Interviewer: What is the target, and where is the site?

Designer: It is a Man1/Src1-like C-terminal domain-containing protein from Mucor, possibly just one domain of it. The site spans a helical surface and neighbouring strands.

Interviewer: Here is the target sequence: MNYRYTLKINALMHDIIVELQTKRERHVKYPHVYPSAAVSATHIRSTIVNPTQLSTFEDWQCVLERLDAHPLLRKSMKEEKGDFIEYWEILI

And the starting binder, a nanobody: QVKLEESGGGLVQAGGSLRLSCAASERLERFYRVAWFRQAPGAEREFVAVIERHRGSTYYADSVKGRFTISRDNAKVTVYLQMNNLKREDTAVYFCAVARLPSTVIRPSLFDYWGQGTQVTVSS

Folding the sequences together gives this model.
Amino acid sequence: MNYRYTLKINALMHDIIVELQTKRERHVKYPHVYPSAAVSATHIRSTIVNPTQLSTFEDWQCVLERLDAHPLLRKSMKEEKGDFIEYWEILI
Amino acid sequence: QVKLEESGGGLVQAGGSLRLSCAASERLERFYRVAWFRQAPGAEREFVAVIERHRGSTYYADSVKGRFTISRDNAKVTVYLQMNNLKREDTAVYFCAVARLPSTVIRPSLFDYWGQGTQVTVSS
């Protein structure tokens, strides 16, 4: 992984973290309106990752490895119509 | 190319326990996910439990949560499903499956290799 690619992935991770922080803040502030701080992996990929032109399968694998390794992130699964969908949230 | 062999199925009374095993022909570390699915007669395959490569995280279908435990032994190249407090609705053919690559959902079509299945029958 070269230096310029690493910078792009780090910037993408920052954008993902900001989104998760935003969702946690609104959940804490208005829990009756926003009962969950979690964001689906499908939403993250489609709205944050894909528009950056870092949208290959290999780019997504790199993002997932960073998410899995991050000490403040928590993955969960939600069953929807027979599928199990990945969700992510930040703890603080 | 990858071979998976399930064992440990059988007939058990409701409230009983069974332990399923899935022996793999390749090291488990080569797969992002190793999962159990099940299929009752006339139904689609449904997800039961998964263990993931990273951190060994486990996830369960709501219908089995608290009763079933997935685990692995990398040295024996085997994944287990401990099934406790079995119910009639747990009657199904149970399949072991592996996926090499991550995805955003768990769905049968995203698993690359499958075992032949082992029958579990829960009686009155």

How do they meet?

Designer: CDR3 reaches from the target's helical Phe57, Trp60 and Leu64 to its strand at Asp83 to Glu86, while CDR1 and CDR2 gather around target Lys75. Numbering is sequential along each chain, with no antibody scheme. All structures and outcomes here are computed, so experiments might disagree. Each variant is compared with the template, the best design so far.

Interviewer: What happens with p.Tyr59Arg in CDR2 and p.Ser103Leu in CDR3?

Designer: They are expected to reduce affinity, and no reliable binding mode emerges. The template's Tyr59 lies against target Lys75, Ser76 and Met77, while its Ser103 only grazes target Glu86. Arginine beside that lysine may be repelled, though neither mutation is isolated.

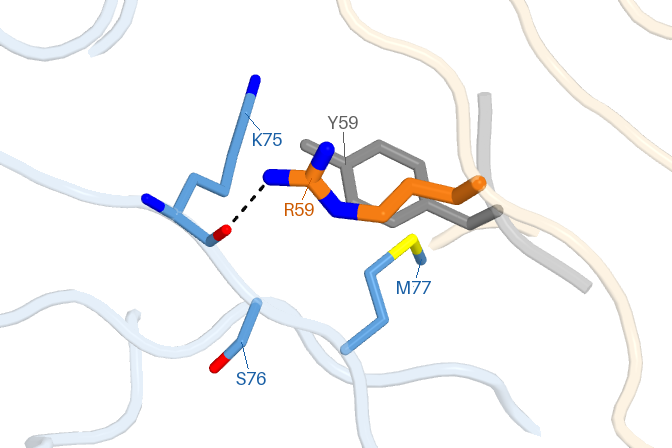
p.Tyr59Arg near target Lys75, Ser76 and Met77, with the old side chain gray, the new one orange and target residues blue. Throughout, dashed lines are the polar contacts of just the one model drawn; the text counts only contacts that most of the models share.

Interviewer: And p.Ser103Ile with p.Ile106Met, both in CDR3?

Designer: Predicted affinity is essentially unchanged, so the template stays. Ile103 remains peripheral. Met106 preserves the packing on target Met77 and Phe84 and the backbone hydrogen bond to Phe84, suggesting that another flexible hydrophobe fits. New binder contacts with target Glu65 bring no evident gain.

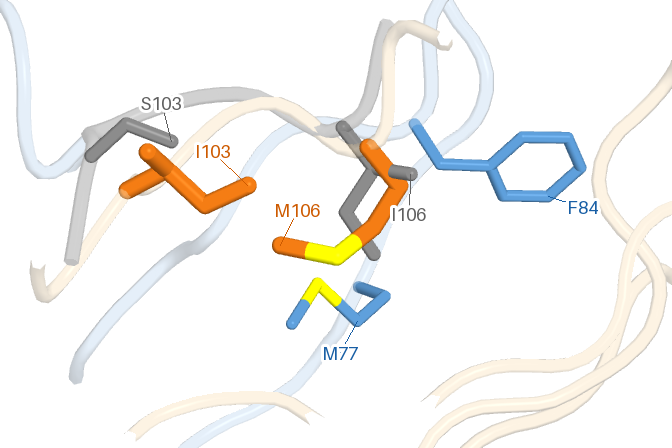
p.Ile106Met and p.Ser103Ile, with target Met77 and Phe84.

Interviewer: What about p.Tyr32Leu in CDR1, with p.Pro102Gln and p.Val105Leu in CDR3?

Designer: Affinity is expected to stay about level, and none is kept. Leu32 gives up a hydrogen bond to target Lys75. Gln102 still touches target Leu64 and bonds to target Gln61 through its own backbone, while Leu105 covers target Ile85 as valine does.

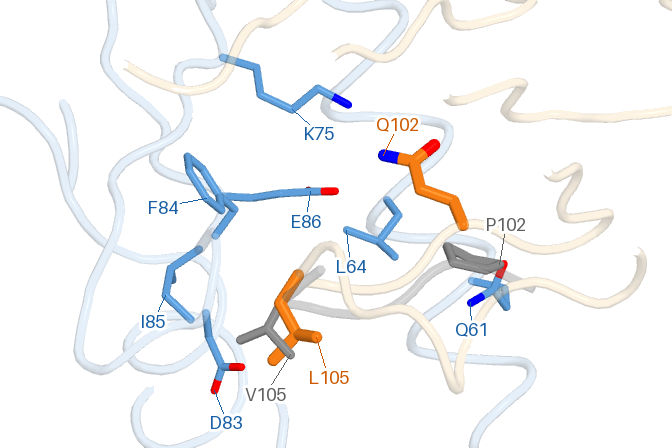
p.Pro102Gln and p.Val105Leu, with target Gln61, Leu64 and Ile85.

Interviewer: Suppose we combine p.Arg33Leu in CDR1 with p.Arg55Phe in CDR2.

Designer: That is expected to reduce affinity, leaving the placement uncertain. In the template, Arg33 forms a salt bridge with target Glu86, and Arg55 hydrogen-bonds to the target backbone at Asp68 and Ala69. Neither replacement side chain can do this, but their separate costs are unknown.

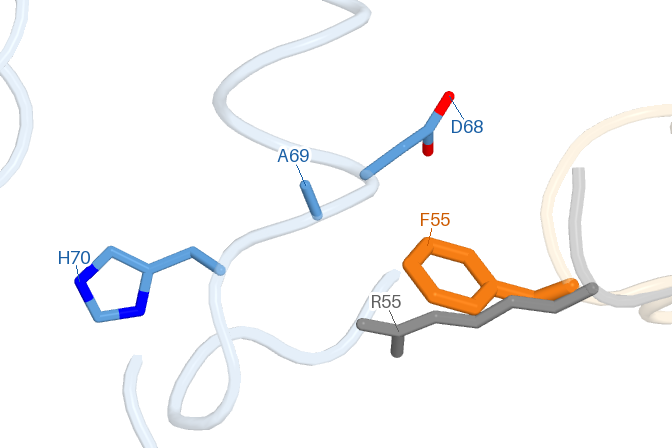
p.Arg55Phe overlaid on the template's pose, near target Asp68 and Ala69.

Interviewer: And p.Arg55Gln with p.Arg107Pro in CDR3?

Designer: This pair is also expected to reduce affinity, with no dependable complex. Gln55 could still donate hydrogen bonds, but Pro107 cannot replace arginine's salt bridge to target Asp83 and may constrain the loop.

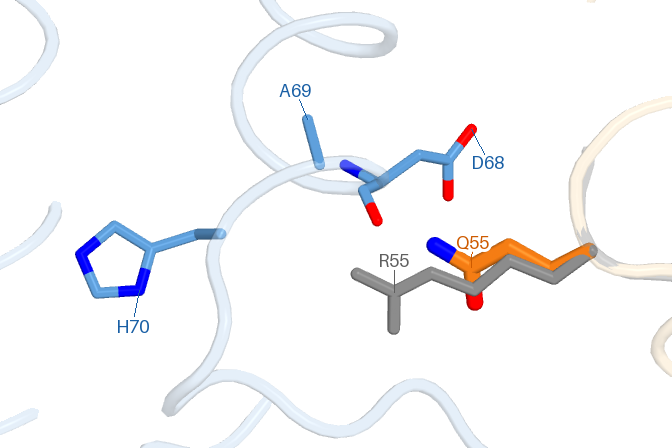
p.Arg55Gln overlaid on the template's pose, near target Asp68 and Ala69.

Interviewer: How do p.Arg33Val and CDR3's p.Thr104Arg fare?

Designer: They are expected to reduce affinity, and the fit becomes unclear. The template's Thr104 nestles against target Ala41 and Trp60, pairing its backbone with target Glu86. Arginine may be too large there, and Val33 also forfeits the bridge to Glu86.

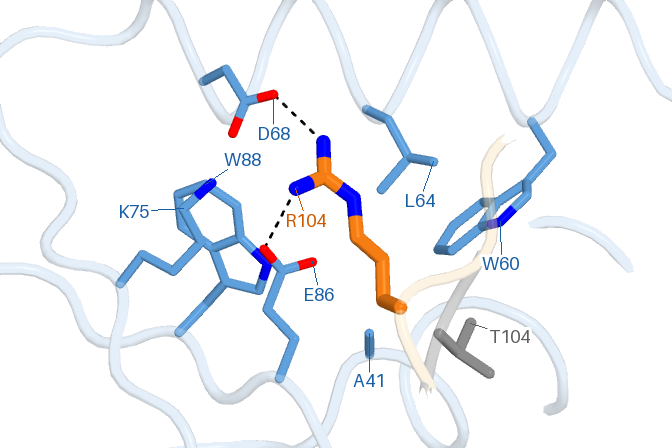
p.Thr104Arg among target Ala41, Trp60, Leu64 and Glu86.

Interviewer: What of p.Tyr32Leu with p.Ile106His?

Designer: The variant is expected to reduce affinity and lacks a convincing orientation. Since Leu32 is tolerated in another combination, suspicion falls on His106, whose polar ring may suit target Met77 and Phe84 poorly.

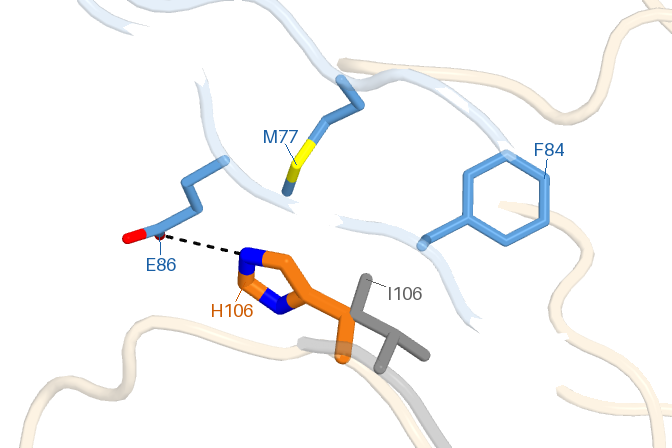
p.Ile106His beside target Met77 and Phe84.

Interviewer: And p.Tyr32Ser, p.Tyr59Leu and p.Arg107Tyr?

Designer: Together they are expected to reduce affinity, with no trustworthy placement. They disturb a hydrogen bond to target Lys75, packing along target Lys75 to Met77, and the bridge to target Asp83. Any of these could matter.

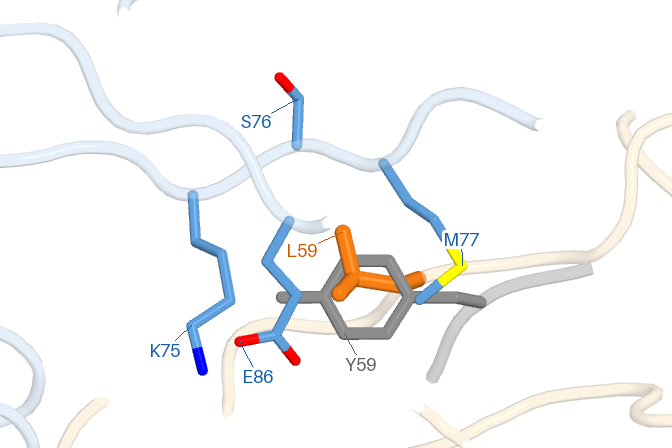
p.Tyr59Leu beside target Lys75, Ser76 and Met77.

Interviewer: What comes of p.Leu101Arg and p.Val105Tyr in CDR3?

Designer: They are expected to enhance affinity greatly, and this variant becomes the template. Arg101 still rests on target Phe57, while the larger Tyr105 extends from target Ile85 to Asp83. Elsewhere, binder Arg53 gains salt bridges to target Glu65 and Asp68, and binder Tyr32 a hydrogen bond to target Glu86, although binder Glu52 loses its bridge to target Lys75. The gain may come from this wider resettling and cannot be assigned to one mutation.

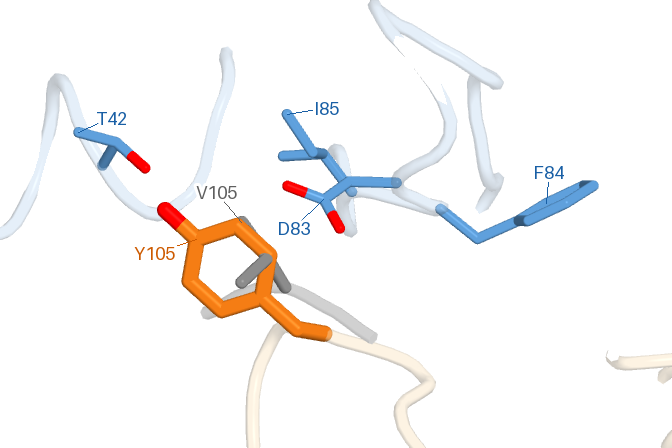
p.Val105Tyr among target Thr42, Asp83, Phe84 and Ile85.

Interviewer: On that template, what do p.Arg33Ser and p.Arg107Gln do?

Designer: They are expected to reduce affinity sharply, leaving no credible complex. Both remove a positive charge paired with a target carboxylate, Glu86 and Asp83 respectively. Neutral polar groups apparently cannot replace both bridges.

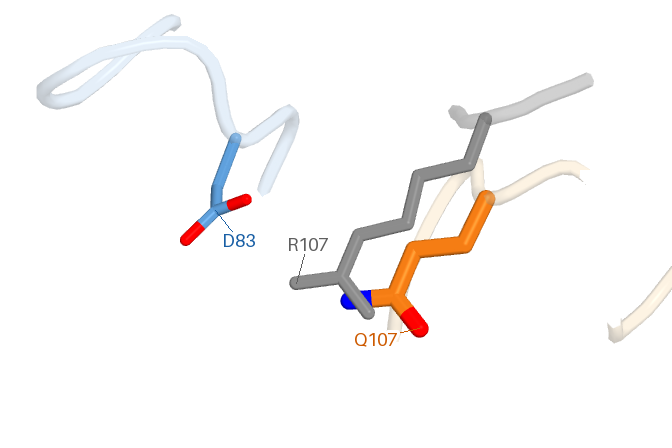
p.Arg107Gln near target Asp83.

Interviewer: And p.Tyr59Arg with p.Pro102Thr?

Designer: This is expected to reduce affinity substantially, with the pose unresolved. The template's Tyr59 now hydrogen-bonds to the backbone of target Lys75, and its Pro102 sits against target Leu64 and Glu65. Arginine may again be unwelcome near the lysine, but losing proline's rigidity could contribute.

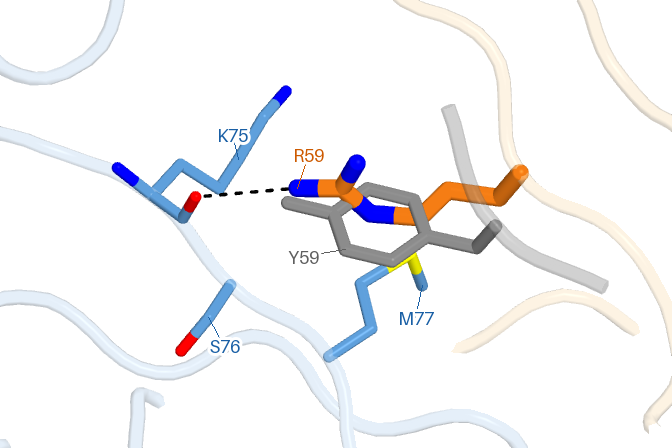
p.Tyr59Arg near target Lys75, Ser76 and Met77.

Interviewer: What about p.Tyr32Asn, p.Pro102Asn and p.Ile106Ala?

Designer: They are expected to reduce affinity markedly. Asn32 loses tyrosine's contacts with target Asp68, Lys75 and Glu86. Ala106 keeps its backbone bond but no longer reaches the side chains of target Met77 and Phe84, and binder Arg53 loses both salt bridges. A new hydrogen bond from Asn102 to target Asp68 seems too little compensation.

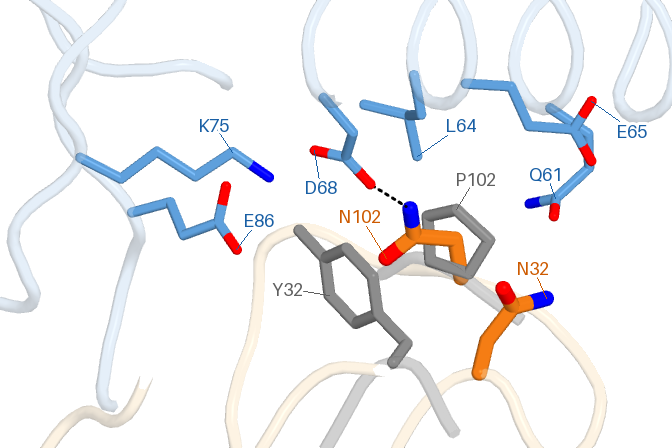
p.Pro102Asn and p.Tyr32Asn, with target Gln61, Leu64, Asp68, Lys75 and Glu86.

Interviewer: How about p.Ser57Asp and p.Tyr59Asp in CDR2?

Designer: The pair is expected to enhance affinity, and both enter the template. Where Ser57 has no lasting contact, Asp57 touches target Lys75 and hydrogen-bonds to its backbone. Asp59 trades tyrosine's bond to that backbone for one at target Met77. Short carboxylates plausibly suit this strand edge and its nearby positive charges, outweighing contacts lost by binder His54.

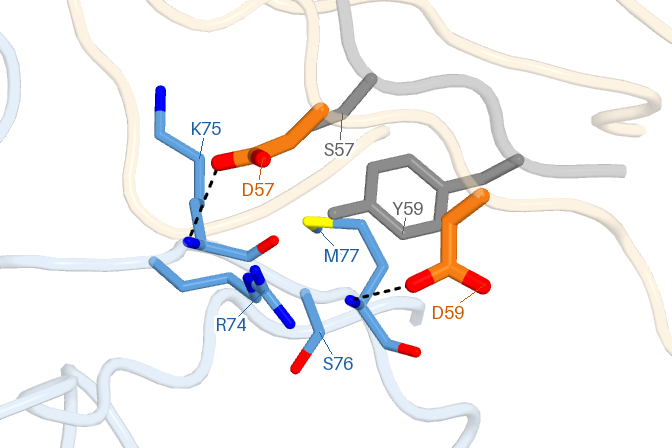
p.Tyr59Asp and p.Ser57Asp along target Arg74 to Met77.

Interviewer: And p.Tyr32Phe, p.Arg55Ser and p.Arg107Lys?

Designer: They are expected to reduce affinity steeply, and no firm pose remains. Phe32 lacks the hydroxyl that bonds to target Lys75 and Glu86, and Ser55 probably cannot reach target Pro71, whose backbone arginine now engages. Lys107 keeps the charge facing target Asp83 but changes its geometry. Even conservative mutations may add up.

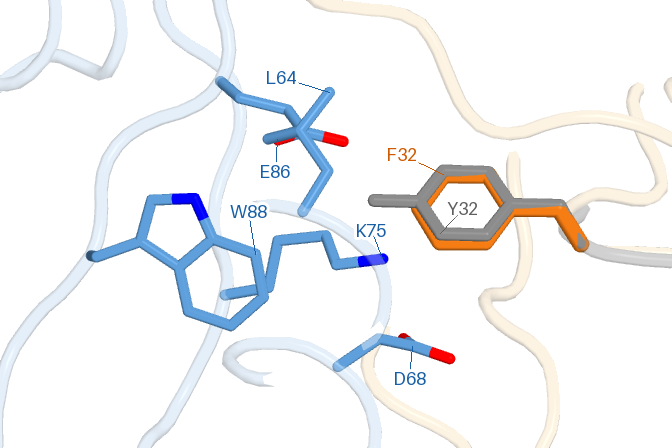
p.Tyr32Phe overlaid on the template's pose, near target Asp68, Lys75 and Glu86.

Interviewer: What happens with p.Glu52Gln in CDR2, p.Arg55Val and p.Tyr105Leu?

Designer: These are expected to enhance affinity, and all are carried forward. Gln52 still lies against target Lys75, giving up a salt bridge but shedding a like-charge encounter with target Glu86. Val55 swaps the bond to target Pro71 for packing on target Arg74, perhaps also easing repulsion. Leu105 retains only target Ile85, dropping Thr42 and Asp83, while binder Thr104 trades a hydrogen bond to target Trp60 for packing on Trp60 and Leu64. Credit cannot be divided, but the design evidently manages without Arg55 or Tyr105.

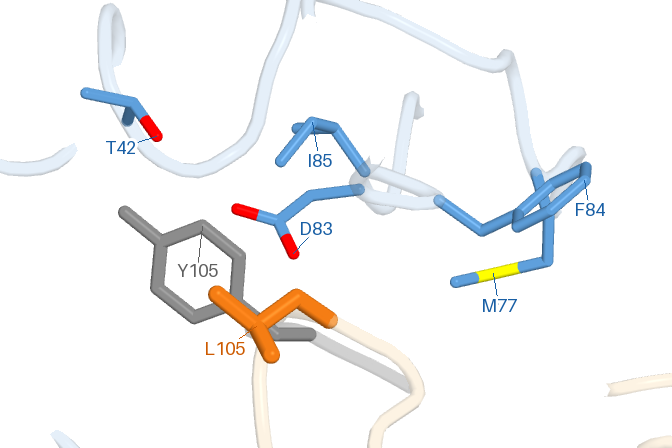
p.Tyr105Leu among target Thr42, Asp83 and Ile85.

Interviewer: And p.Arg101Gln with p.Arg107Asn?

Designer: The two are expected to reduce affinity greatly, with no reliable docking. The template's Arg101 now hydrogen-bonds to target Gln61, and its Arg107 bridges to target Asp83. Shorter, neutral amides probably lack the reach or charge to replace both.

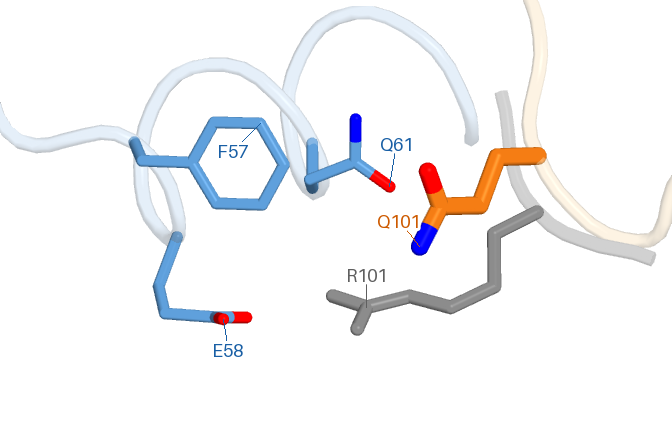
p.Arg101Gln overlaid on the template's pose, near target Phe57, Glu58 and Gln61.

Interviewer: What of p.Tyr32Asp, p.Arg101Tyr and p.Leu105Ile?

Designer: They are expected to reduce affinity heavily, leaving the arrangement in doubt. Asp32 would put negative charge near target Asp68 and Glu86, and Tyr101 may miss the bond to target Gln61. Ile105 seems milder, since valine, leucine and tyrosine all pack on target Ile85.

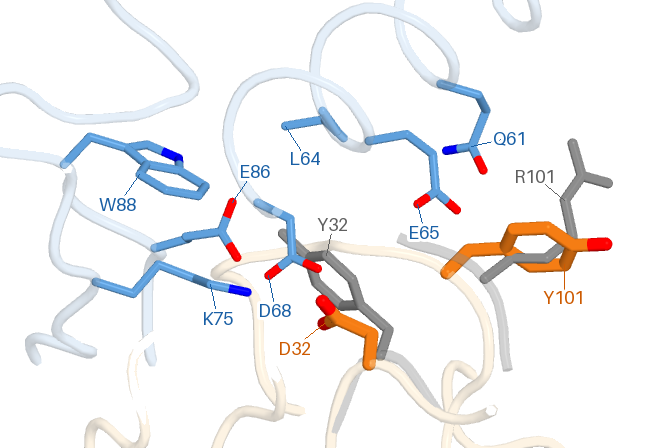
p.Tyr32Asp and p.Arg101Tyr overlaid on the template's pose, with target Gln61, Asp68, Lys75 and Glu86.

Interviewer: And p.Asp57Phe with p.Ile106Thr?

Designer: This is expected to reduce affinity strongly, and the binder sits differently. Its Phe57 leaves target Arg74 and Lys75 for a backbone bond to target Asp83. Its Thr106 abandons target Met77 and Phe84 for the target's Phe57 and Gln61. Altering two strand anchors together probably undoes the original alignment.

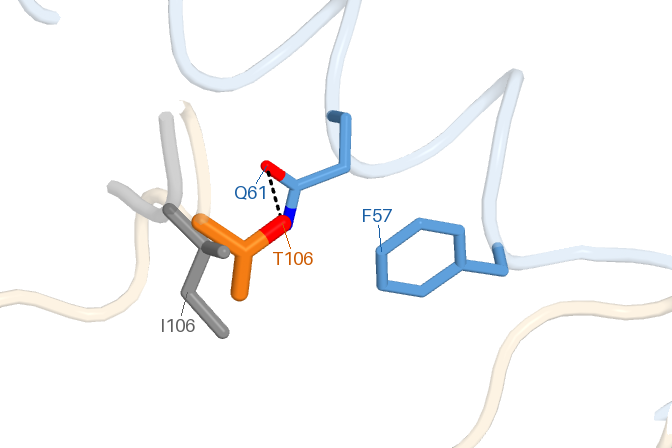
p.Ile106Thr near target Phe57 and Gln61, with the template binder overlaid on the variant's pose.

Interviewer: Which design comes out best?

Designer: The one carrying p.Glu52Gln, p.Arg55Val, p.Ser57Asp, p.Tyr59Asp, p.Leu101Arg and p.Val105Leu. Its interface is modelled with confidence, and its predicted affinity is far above the starting design's.

Its sequence is: QVKLEESGGGLVQAGGSLRLSCAASERLERFYRVAWFRQAPGAEREFVAVIQRHVGDTDYADSVKGRFTISRDNAKVTVYLQMNNLKREDTAVYFCAVARRPSTLIRPSLFDYWGQGTQVTVSS

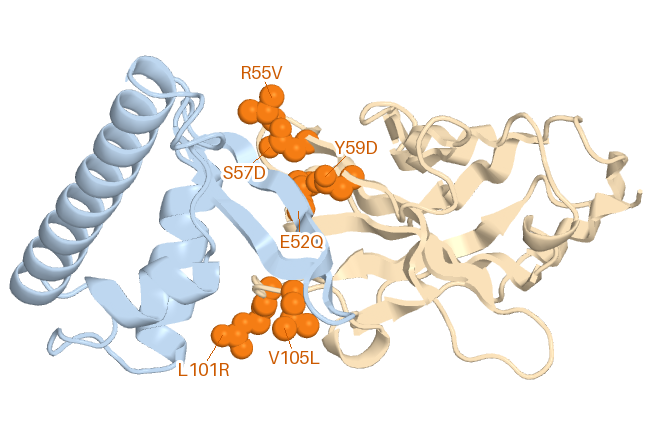
The final complex, with the target pale blue, the binder pale orange and side chains that differ from the start as orange spheres.

Interviewer: So what does this target want from a binder?

Designer: The predictions favor a CDR3 whose backbone pairs with target Phe84 and Glu86. Binder position 104 suits a compact threonine against target Trp60, 105 a hydrophobe over target Ile85, and 106 isoleucine or methionine against target Met77. Binder Arg101 and Pro102 meet the helix around target Gln61.

They also favor matched charges: binder Arg33 for target Glu86, Arg107 for Asp83, and Arg53 for Glu65 and Asp68. Binder Tyr32 links target Lys75 and Glu86. Along target Arg74 to Met77, they prefer aspartates at binder positions 57 and 59, with neutral residues at 52 and 55.

What they disfavor is replacing Arg33 or Arg107, arginine at 59 or 104, acid at 32, and small or polar residues at 106, all on the binder. Because every variant combines mutations, these preferences are inferences from patterns.